Mutating a nanobody against a PTS sugar transporter subunit IIA

A histidine on a target loop marks this site, flanked by a pair of tyrosines, an acidic stretch and a largely hydrophobic helix face. The target is subunit IIA of a PTS sugar transporter from Anaerococcus, and the binder is a 112-residue nanobody. Nothing here is measured: structures and binding effects alike are computed predictions.

Target: MLSDILFLERMSKVDKVNDWETAIEIATKPLIDDESVKSEYVNDMISSINKYGPYIVIDDYIAIPHAISEENVNKQSMSLLSIKEPVDLLGNPVKLFIVLAPEDRDSHMQSLAELSELLMDEEKKDIFINGSLEEINELIKKGA

Starting nanobody: EVQLVESGGGLVQAGGSLRLSCVASGISLSVLRMAWYRQPPGNERDWVATILLRRTEYADSVKGRFTVSRDNAKNTLYLQMNSLEPEDTATYYCWDSLRLIWGQGTLVTVSS

Predicted starting complex, target first:
Amino acid sequence: MLSDILFLERMSKVDKVNDWETAIEIATKPLIDDESVKSEYVNDMISSINKYGPYIVIDDYIAIPHAISEENVNKQSMSLLSIKEPVDLLGNPVKLFIVLAPEDRDSHMQSLAELSELLMDEEKKDIFINGSLEEINELIKKGA
Amino acid sequence: EVQLVESGGGLVQAGGSLRLSCVASGISLSVLRMAWYRQPPGNERDWVATILLRRTEYADSVKGRFTVSRDNAKNTLYLQMNSLEPEDTATYYCWDSLRLIWGQGTLVTVSS
């Protein structure tokens, strides 16, 4: 279930961030603090984006930073950073960073299916991008 | 072993059409972002098309001629190629951007 790996303590909201690398770092901090990932996972994600381009952008304003890193992911987890002012990610404006820390290449598929179903609904997508953390958490707990 | 398997390639005359398929084996097909690339003989792999959650994007060289789509029930990504030109001759690969894995490729040869 999405709500088992993404919940309020793993969510953050800020007004502005200087660049996408800092946004990923801020978004990942709750997972570092609870030891779901090592701090090096941030560098794994940034390196992957530098190598493959902005492949993490999945829709207007929404990115899902991730990397395949068996050594730096301790536990399947997700976190979320909502930003009021868009951040440039290699030519793509982003307001929502949802970090994905998979244990393997096929982990999280049910949680990603739940997330994708929520984001397909325009009203729910708007809540994810522009809503409060409590509103986002309510949507996740209700499910898709 | 987790892998993507492309099929549908072959020899076709210029002006003709082919439909490529990409089926995920051992895993579910990504619902968020997948892409097609192609590698012409003796050249680098070039981006062809991307399917995102809500939209598709195409390289200028194929826009209007190629259409990417997916069928989640069949766990399959498609590339419909129309009005083929000899310059479209290449090995075509699908790419799962979430898992950073490539398929094995399927060869398309377009004769003049």
């Amino acid at each position: 279930m999405l709500s088992d790996i993404l919940f309020l303590e793993r969510m953050s909201k800020v007004d502005k961030v200087n660049d996408w690398e800092t946004a990923i770092e801020i978004a990942t901090k709750p997972l570092i603090d609870d030891e779901s990932v090592k701090s090096e996972y941030v560098n794994d994600m940034i390196s992957s984006i530098n190598k493959y381009g902005p492949y993490i952008v999945i829709d207007d304003y929404i990115a899902i930073p991730h990397a395949i890193s068996e050594e730096n992911v301790n536990k399947q987890s997700m976190s979320l950073l909502s930003i009021k002012e868009p951040v440039d990610l290699l030519g793509n404006p982003v307001k929502l960073f949802i970090v994905l820390a998979p244990e393997d290449r096929d982990s999280h598929m049910q949680s990603l299916a739940e997330l994708s179903e929520l984001l397909m609904d325009e009203e729910k997508k708007d809540i994810f991008i522009n809503g409060s953390l409590e509103e986002i958490n309510e949507l996740i707990k209700k499910g898709a | 072993e987790v892998q993507l398997v492309e099929s549908g390639g072959g020899l076709v005359q210029a002006g003709g059409s082919l439909r490529l398929s990409c089926v995920a084996s051992g895993i579910s097909l990504s619902v968020l972002r997948m892409a097609w690339y192609r590698q012409p003989p003796g050249n680098e792999r070039d981006w062809v098309a991307t399917i995102l959650l809500r939209r598709t994007e195409y390289a200028d060289s194929v826009k209007g001629r190629f259409t990417v789509s997916r069928d989640n029930a069949k766990n399959t990504l498609y590339l419909q190629m129309n009005s083929l030109e000899p310059e479209d001759t290449a090995t075509y690969y699908c790419w799962d951007s979430l898992r950073l894995i490539w398929g094995q490729g399927t060869l398309v040869t377009v004769s003049s």

Numbering is sequential along each chain, with no antibody scheme. At the start, the nanobody's CDR3 lies against that histidine, target H66, and the tyrosines Y52 and Y55. CDR1 touches target Y55, I58 and S116, while CDR2 reaches the acidic D59 and D60 and the helix at L119 and M120. Every mutation is in the nanobody and is made on the running best.

1. Relative to the running best, L53E weakens the predicted association. The leucine packs against target L119 and M120, and the variant cannot be placed with confidence. A carboxylate probably suits this greasy patch poorly, so the leucine stays.

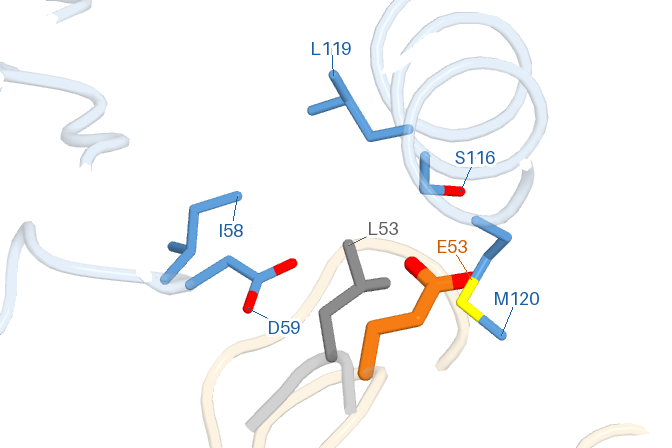
L53E laid onto the earlier pose near target I58, L119 and M120, with the old side chain gray, the new one orange and the target's residues blue. Only one of the repeated predictions is pictured each time, with dashes for its possible hydrogen bonds; only those that persist from model to model count as bonds in the text.

2. R54H/I101Y leaves the predicted affinity about the same. H54 replaces the arginine's salt bridges to target D59 and E122 with hydrogen bonds, and also bonds to K125, whose charge sat close to the arginine's. Y101 keeps the contact with target R105 and adds a hydrogen bond to D106. The new bonds bring no net gain, and neither mutation is kept.

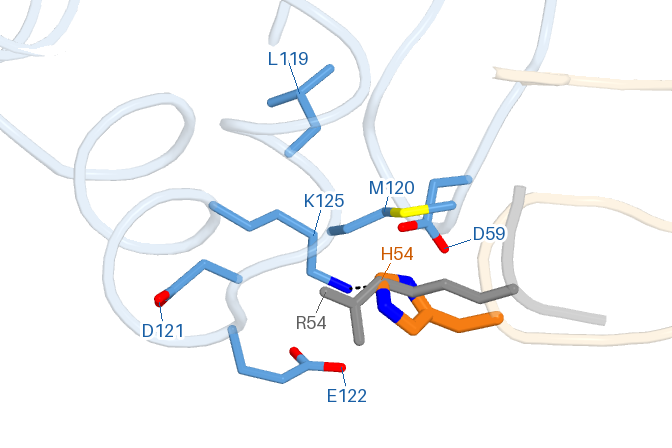
R54H with target D59, M120, E122 and K125.

3. The computed effect of V31Y on binding is neutral. The valine only grazes target S116, and the tyrosine finds no lasting partner, so its extra bulk seems to go unused. The running best is unchanged.

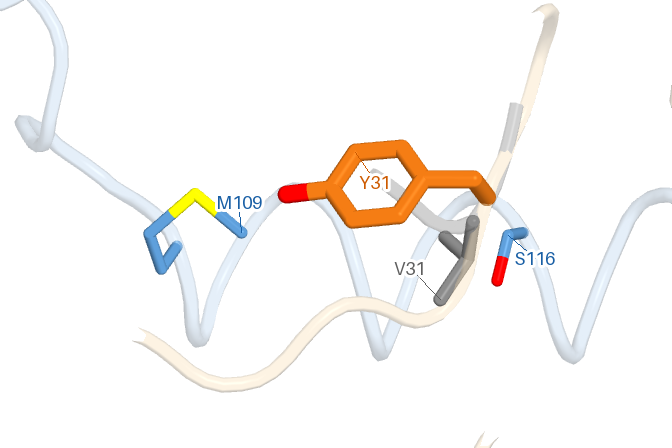
V31Y with target M109 and S116.

4. For S28A/L32H, the calculation gives weaker binding, and the pose becomes uncertain. Binder S28 has no stable contact to lose, whereas L32 rests on target I58 and S116. The polar histidine is the likelier culprit, though the pair is not separated. Both are dropped.

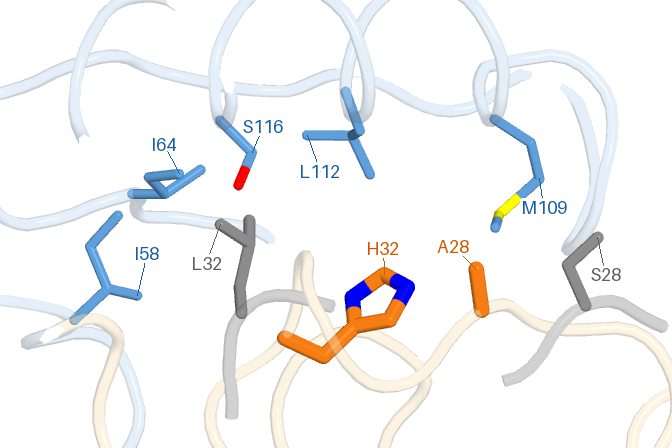
L32H and S28A with target I58, I64, L112 and S116.

5. R33Y/R55S is predicted to weaken the association, again without a reliable pose. Binder R33 hydrogen-bonds to the backbone of target Y55 and V57, and binder R55 forms salt bridges with D59 and D60. Neither replacement can reproduce an arginine's reach and charge, so either could be responsible. Both arginines remain.

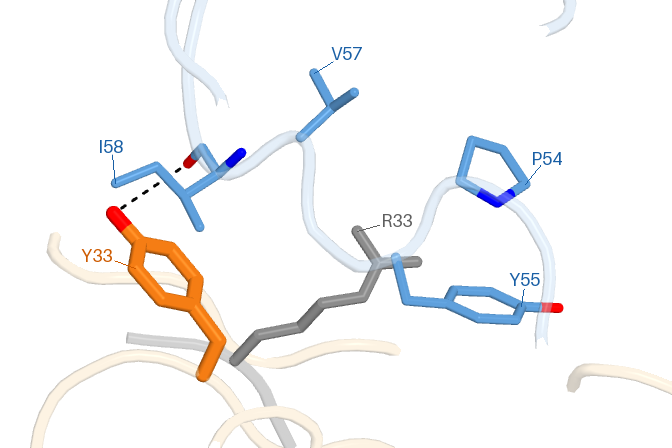
R33Y with target P54, Y55, V57 and I58.

6. R54P/R55M sharply decreases the predicted affinity and is discarded. No trustworthy pose emerges. The pair removes both CDR2 charges facing target D59, D60 and E122, and proline may also distort the loop; these effects cannot be told apart here.

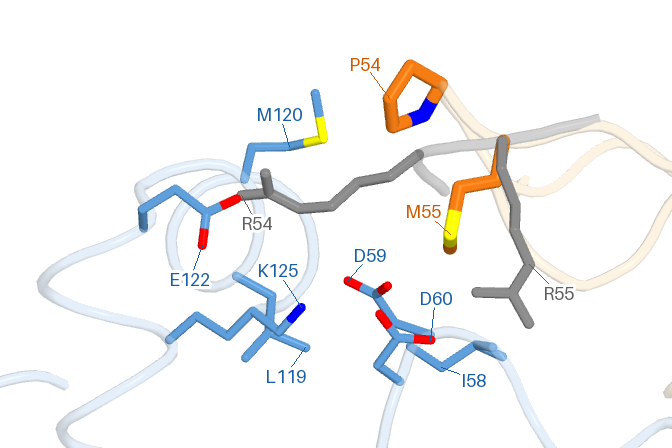
R54P and R55M laid onto the earlier pose near target D59, D60 and E122.

7. The effect of S28N on modelled binding is neutral. Neither serine nor asparagine holds a contact with the target, as expected of a position outside the interface. The serine stays.

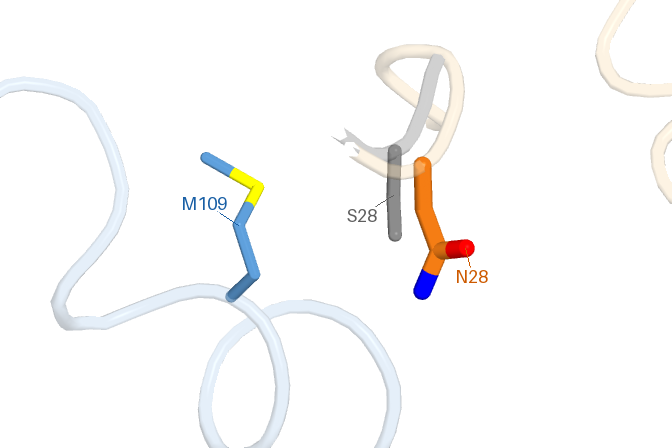
S28N with target M109.

8. Weaker binding is computed for L98P, and its placement is uncertain. Binder L98 packs against target H66 and hydrogen-bonds to it through the backbone. Proline lacks an amide hydrogen and restricts the main chain, either of which could spoil that arrangement. It is not kept.

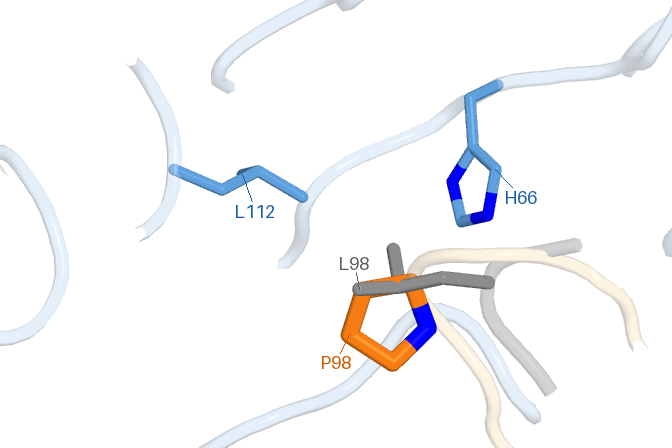
L98P with target H66 and L112.

9. Relative to the running best, L98T barely alters the predicted association. Threonine keeps the backbone bond to target H66, while its packing moves from H66 to M109. Set beside the proline, this suggests that the main chain matters more here than the exact side chain. The starting design remains the running best.

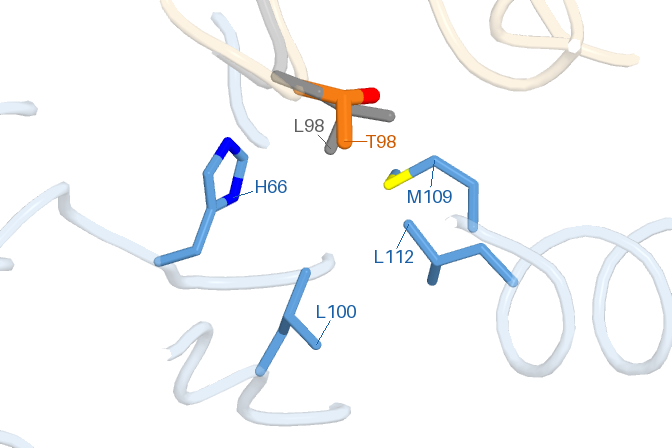
L98T with target H66, M109 and L112.

10. R54T increases the predicted affinity and is carried forward. Threonine gives up the salt bridges and the bonds to the backbone of target L119 and M120, and simply packs against and hydrogen-bonds to D59. Nearby, binder L53 gains target I58 and S116, and binder L32 gains I64. The short side chain may let these leucines settle in. Relief of repulsion from target K125 could help, although the histidine variant of step 2 also removed it without a net gain.

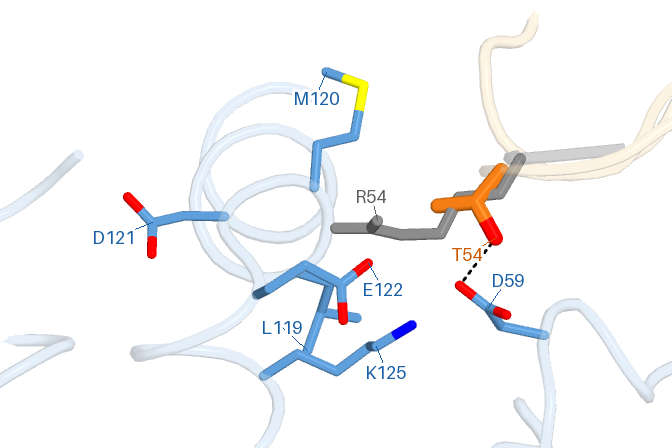
R54T with target D59, M120, E122 and K125.

11. The predicted effect of S97A/R99H on binding is positive, and both join the running best. A97 retains the serine's packing on target Y55 and its backbone bond to H66. H99 stays against target M109 but loses the arginine's salt bridge to D106 and its bond to the R105 backbone. The contacts do not explain the gain, and neither mutation can be credited alone.

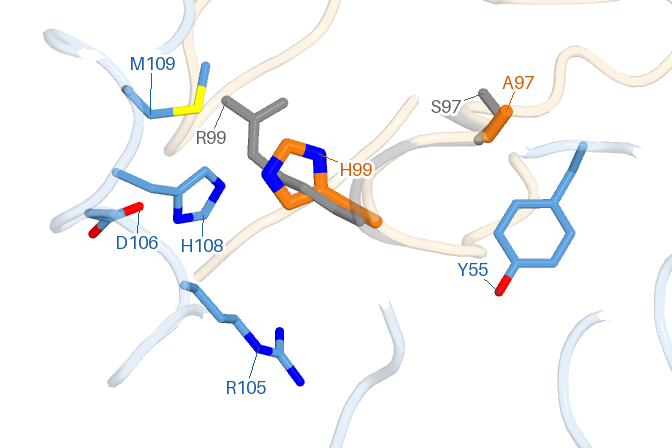
R99H and S97A with target Y55, R105, D106 and M109.

12. Tighter binding is computed for V31P, which is also carried forward. Proline sits properly against target S116, which valine only brushed and tyrosine missed. Its compact ring may fit the helix surface while stiffening CDR1. The gain comes even though binder R55 loses its salt bridge to target D59 and binder W95 leaves Y55.

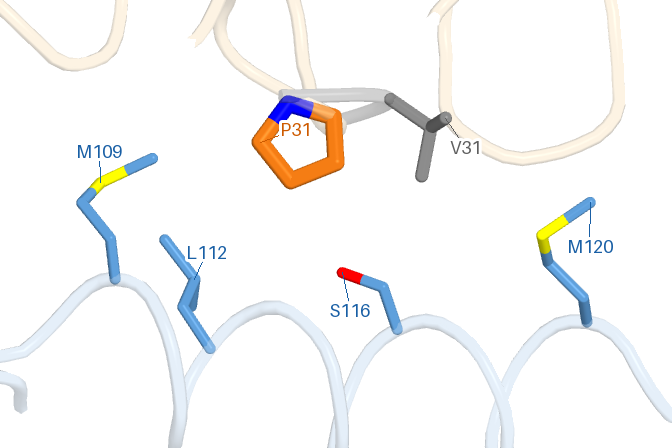
V31P with target M109, L112, S116 and M120.

13. Against the running best, L32F/L98V weakens the predicted association. F32 keeps target I58, I64 and L112 and adds L115 and S116. V98 holds the backbone bond to H66 and the contact with L112, but no longer packs on H66 or M109. Binder R33 also loses a bond to the target P54 backbone. Crowding by the ring or lost packing at position 98 could be the cause, and both leucines stay.

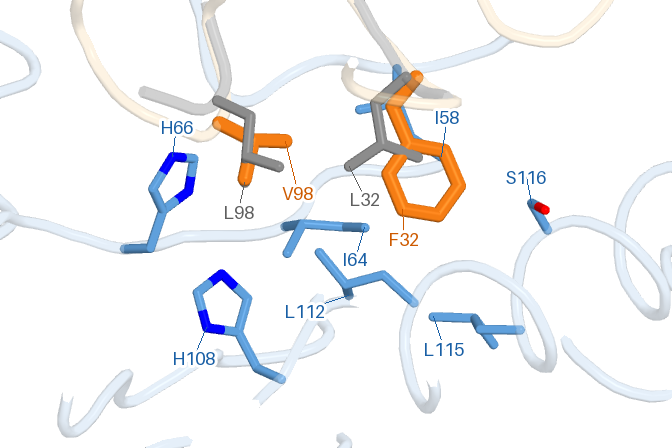
L32F and L98V with target I58, I64, H66, L112 and L115.

14. L53W greatly decreases the predicted affinity and is dropped. Tryptophan still touches target I58, S116, L119 and M120, but loses D59 and the leucine's main-chain hydrogen bond with I58. In CDR1, L32 comes off target L112 and R33 off Y55. The indole is probably too large for the loops to seat as before.

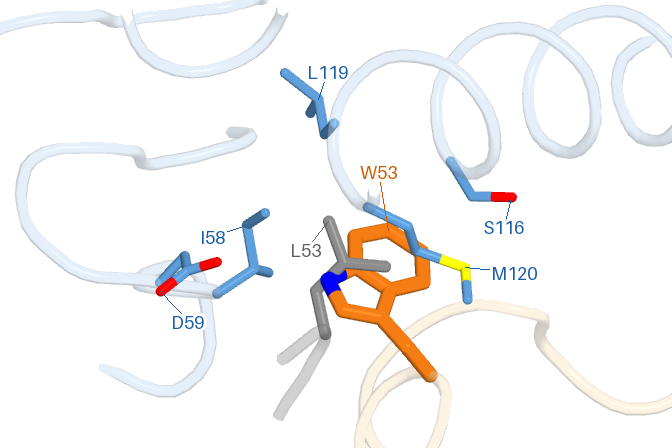
L53W with target I58, D59, S116, L119 and M120.

15. The computed effect of I27Q on binding is neutral. Isoleucine packs against target R105 and D106, whereas glutamine hydrogen-bonds to D106 and the R105 backbone. This polar edge appears to accept either kind of contact, and the isoleucine is retained.

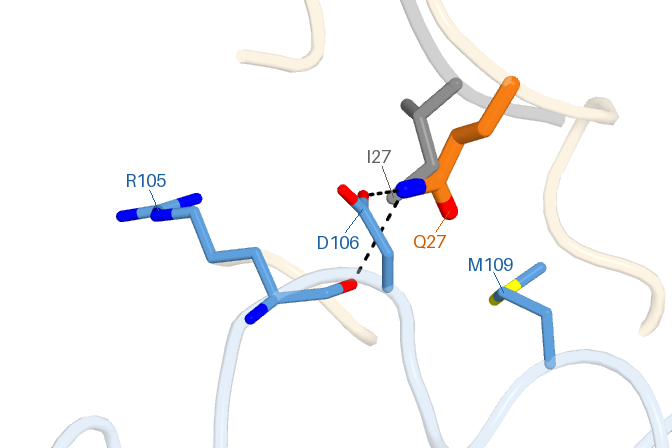
I27Q with target R105, D106 and M109.

16. For L100D, the calculation gives much weaker binding. Binder L100 nestles among target Y52, Y55 and I68, and aspartate keeps no stable contact at all. A short, charged side chain presumably prefers water to this aromatic pocket. The running best stands.

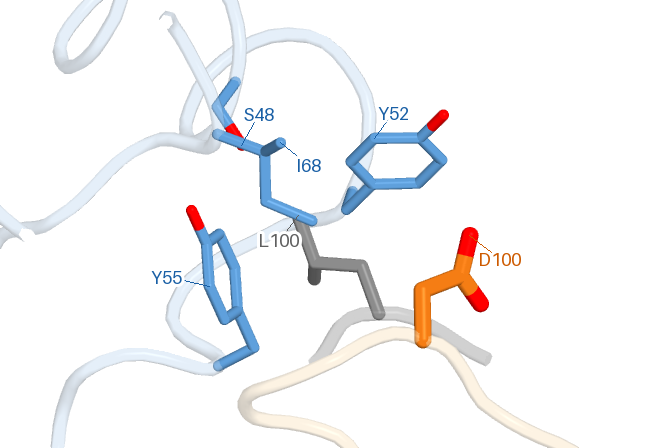
L100D with target S48, Y52, Y55 and I68.

17. Relative to the running best, L100N greatly weakens the predicted association and is not kept. Asparagine touches and hydrogen-bonds to target Y52 but leaves Y55 and I68. Charge alone therefore seems not to explain the aspartate result, since a neutral polar group also fails to replace the leucine's packing.

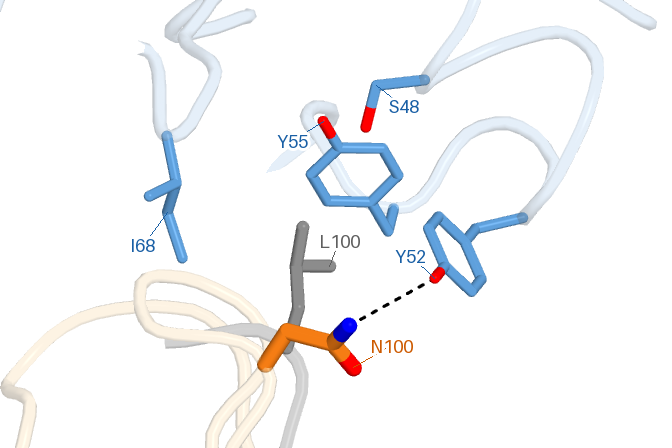
L100N with target S48, Y52, Y55 and I68.

18. L100M also lowers the predicted affinity by a large margin. Methionine reaches the same target residues as leucine, Y52, Y55 and I68, so the contacts do not account for the loss. The pocket may need leucine's branched shape as well as its hydrophobicity, which would fit all three substitutions.

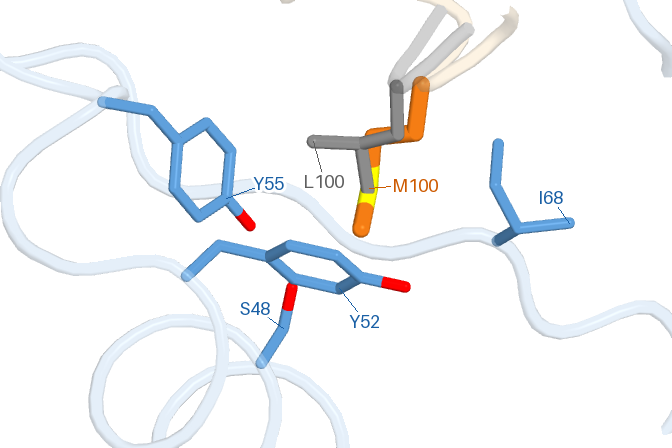
L100M with target S48, Y52, Y55 and I68.

The best design overall comes from step 12 and carries V31P/R54T/S97A/R99H. It is predicted to bind far better than the start, with a confidently modelled interface.

Final nanobody: EVQLVESGGGLVQAGGSLRLSCVASGISLSPLRMAWYRQPPGNERDWVATILLTRTEYADSVKGRFTVSRDNAKNTLYLQMNSLEPEDTATYYCWDALHLIWGQGTLVTVSS

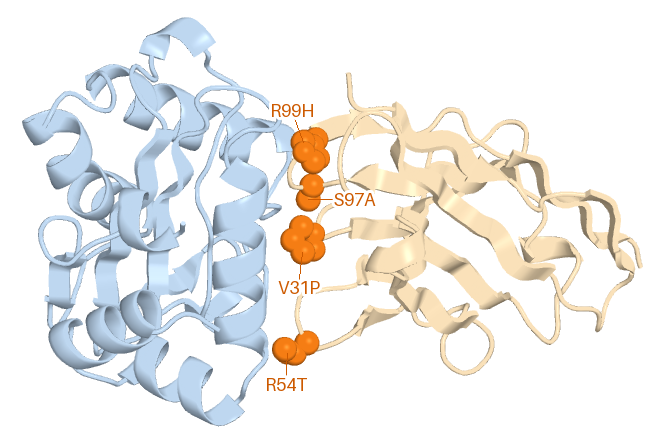
The final complex, with the target pale blue, the binder pale orange and the side chains that differ from the start as orange spheres.

The predictions favor a binder whose leucines fit this target closely: L100 among target Y52, Y55 and I68, and L53 across I58, S116, L119 and M120. Binder L32 against target I58, I64 and L112 also looks worth keeping, though it is only changed alongside other mutations. Binder positions 97 and 98 should preserve their backbone bonds to target H66.

Around that core, the models prefer compact residues, with proline at binder position 31 against target S116 and threonine at 54 against D59. Alanine 97 and histidine 99 are favored as a pair. Binder R33, which bonds to the target backbone at P54 and V57, and R55, which pairs with D60, are best retained, although neither is tested alone. Positions 27 and 28 tolerate the polar single substitutions tried. The changes to avoid are an acid or a bulky ring at 53, proline at 98, and polar residues or even methionine at 100.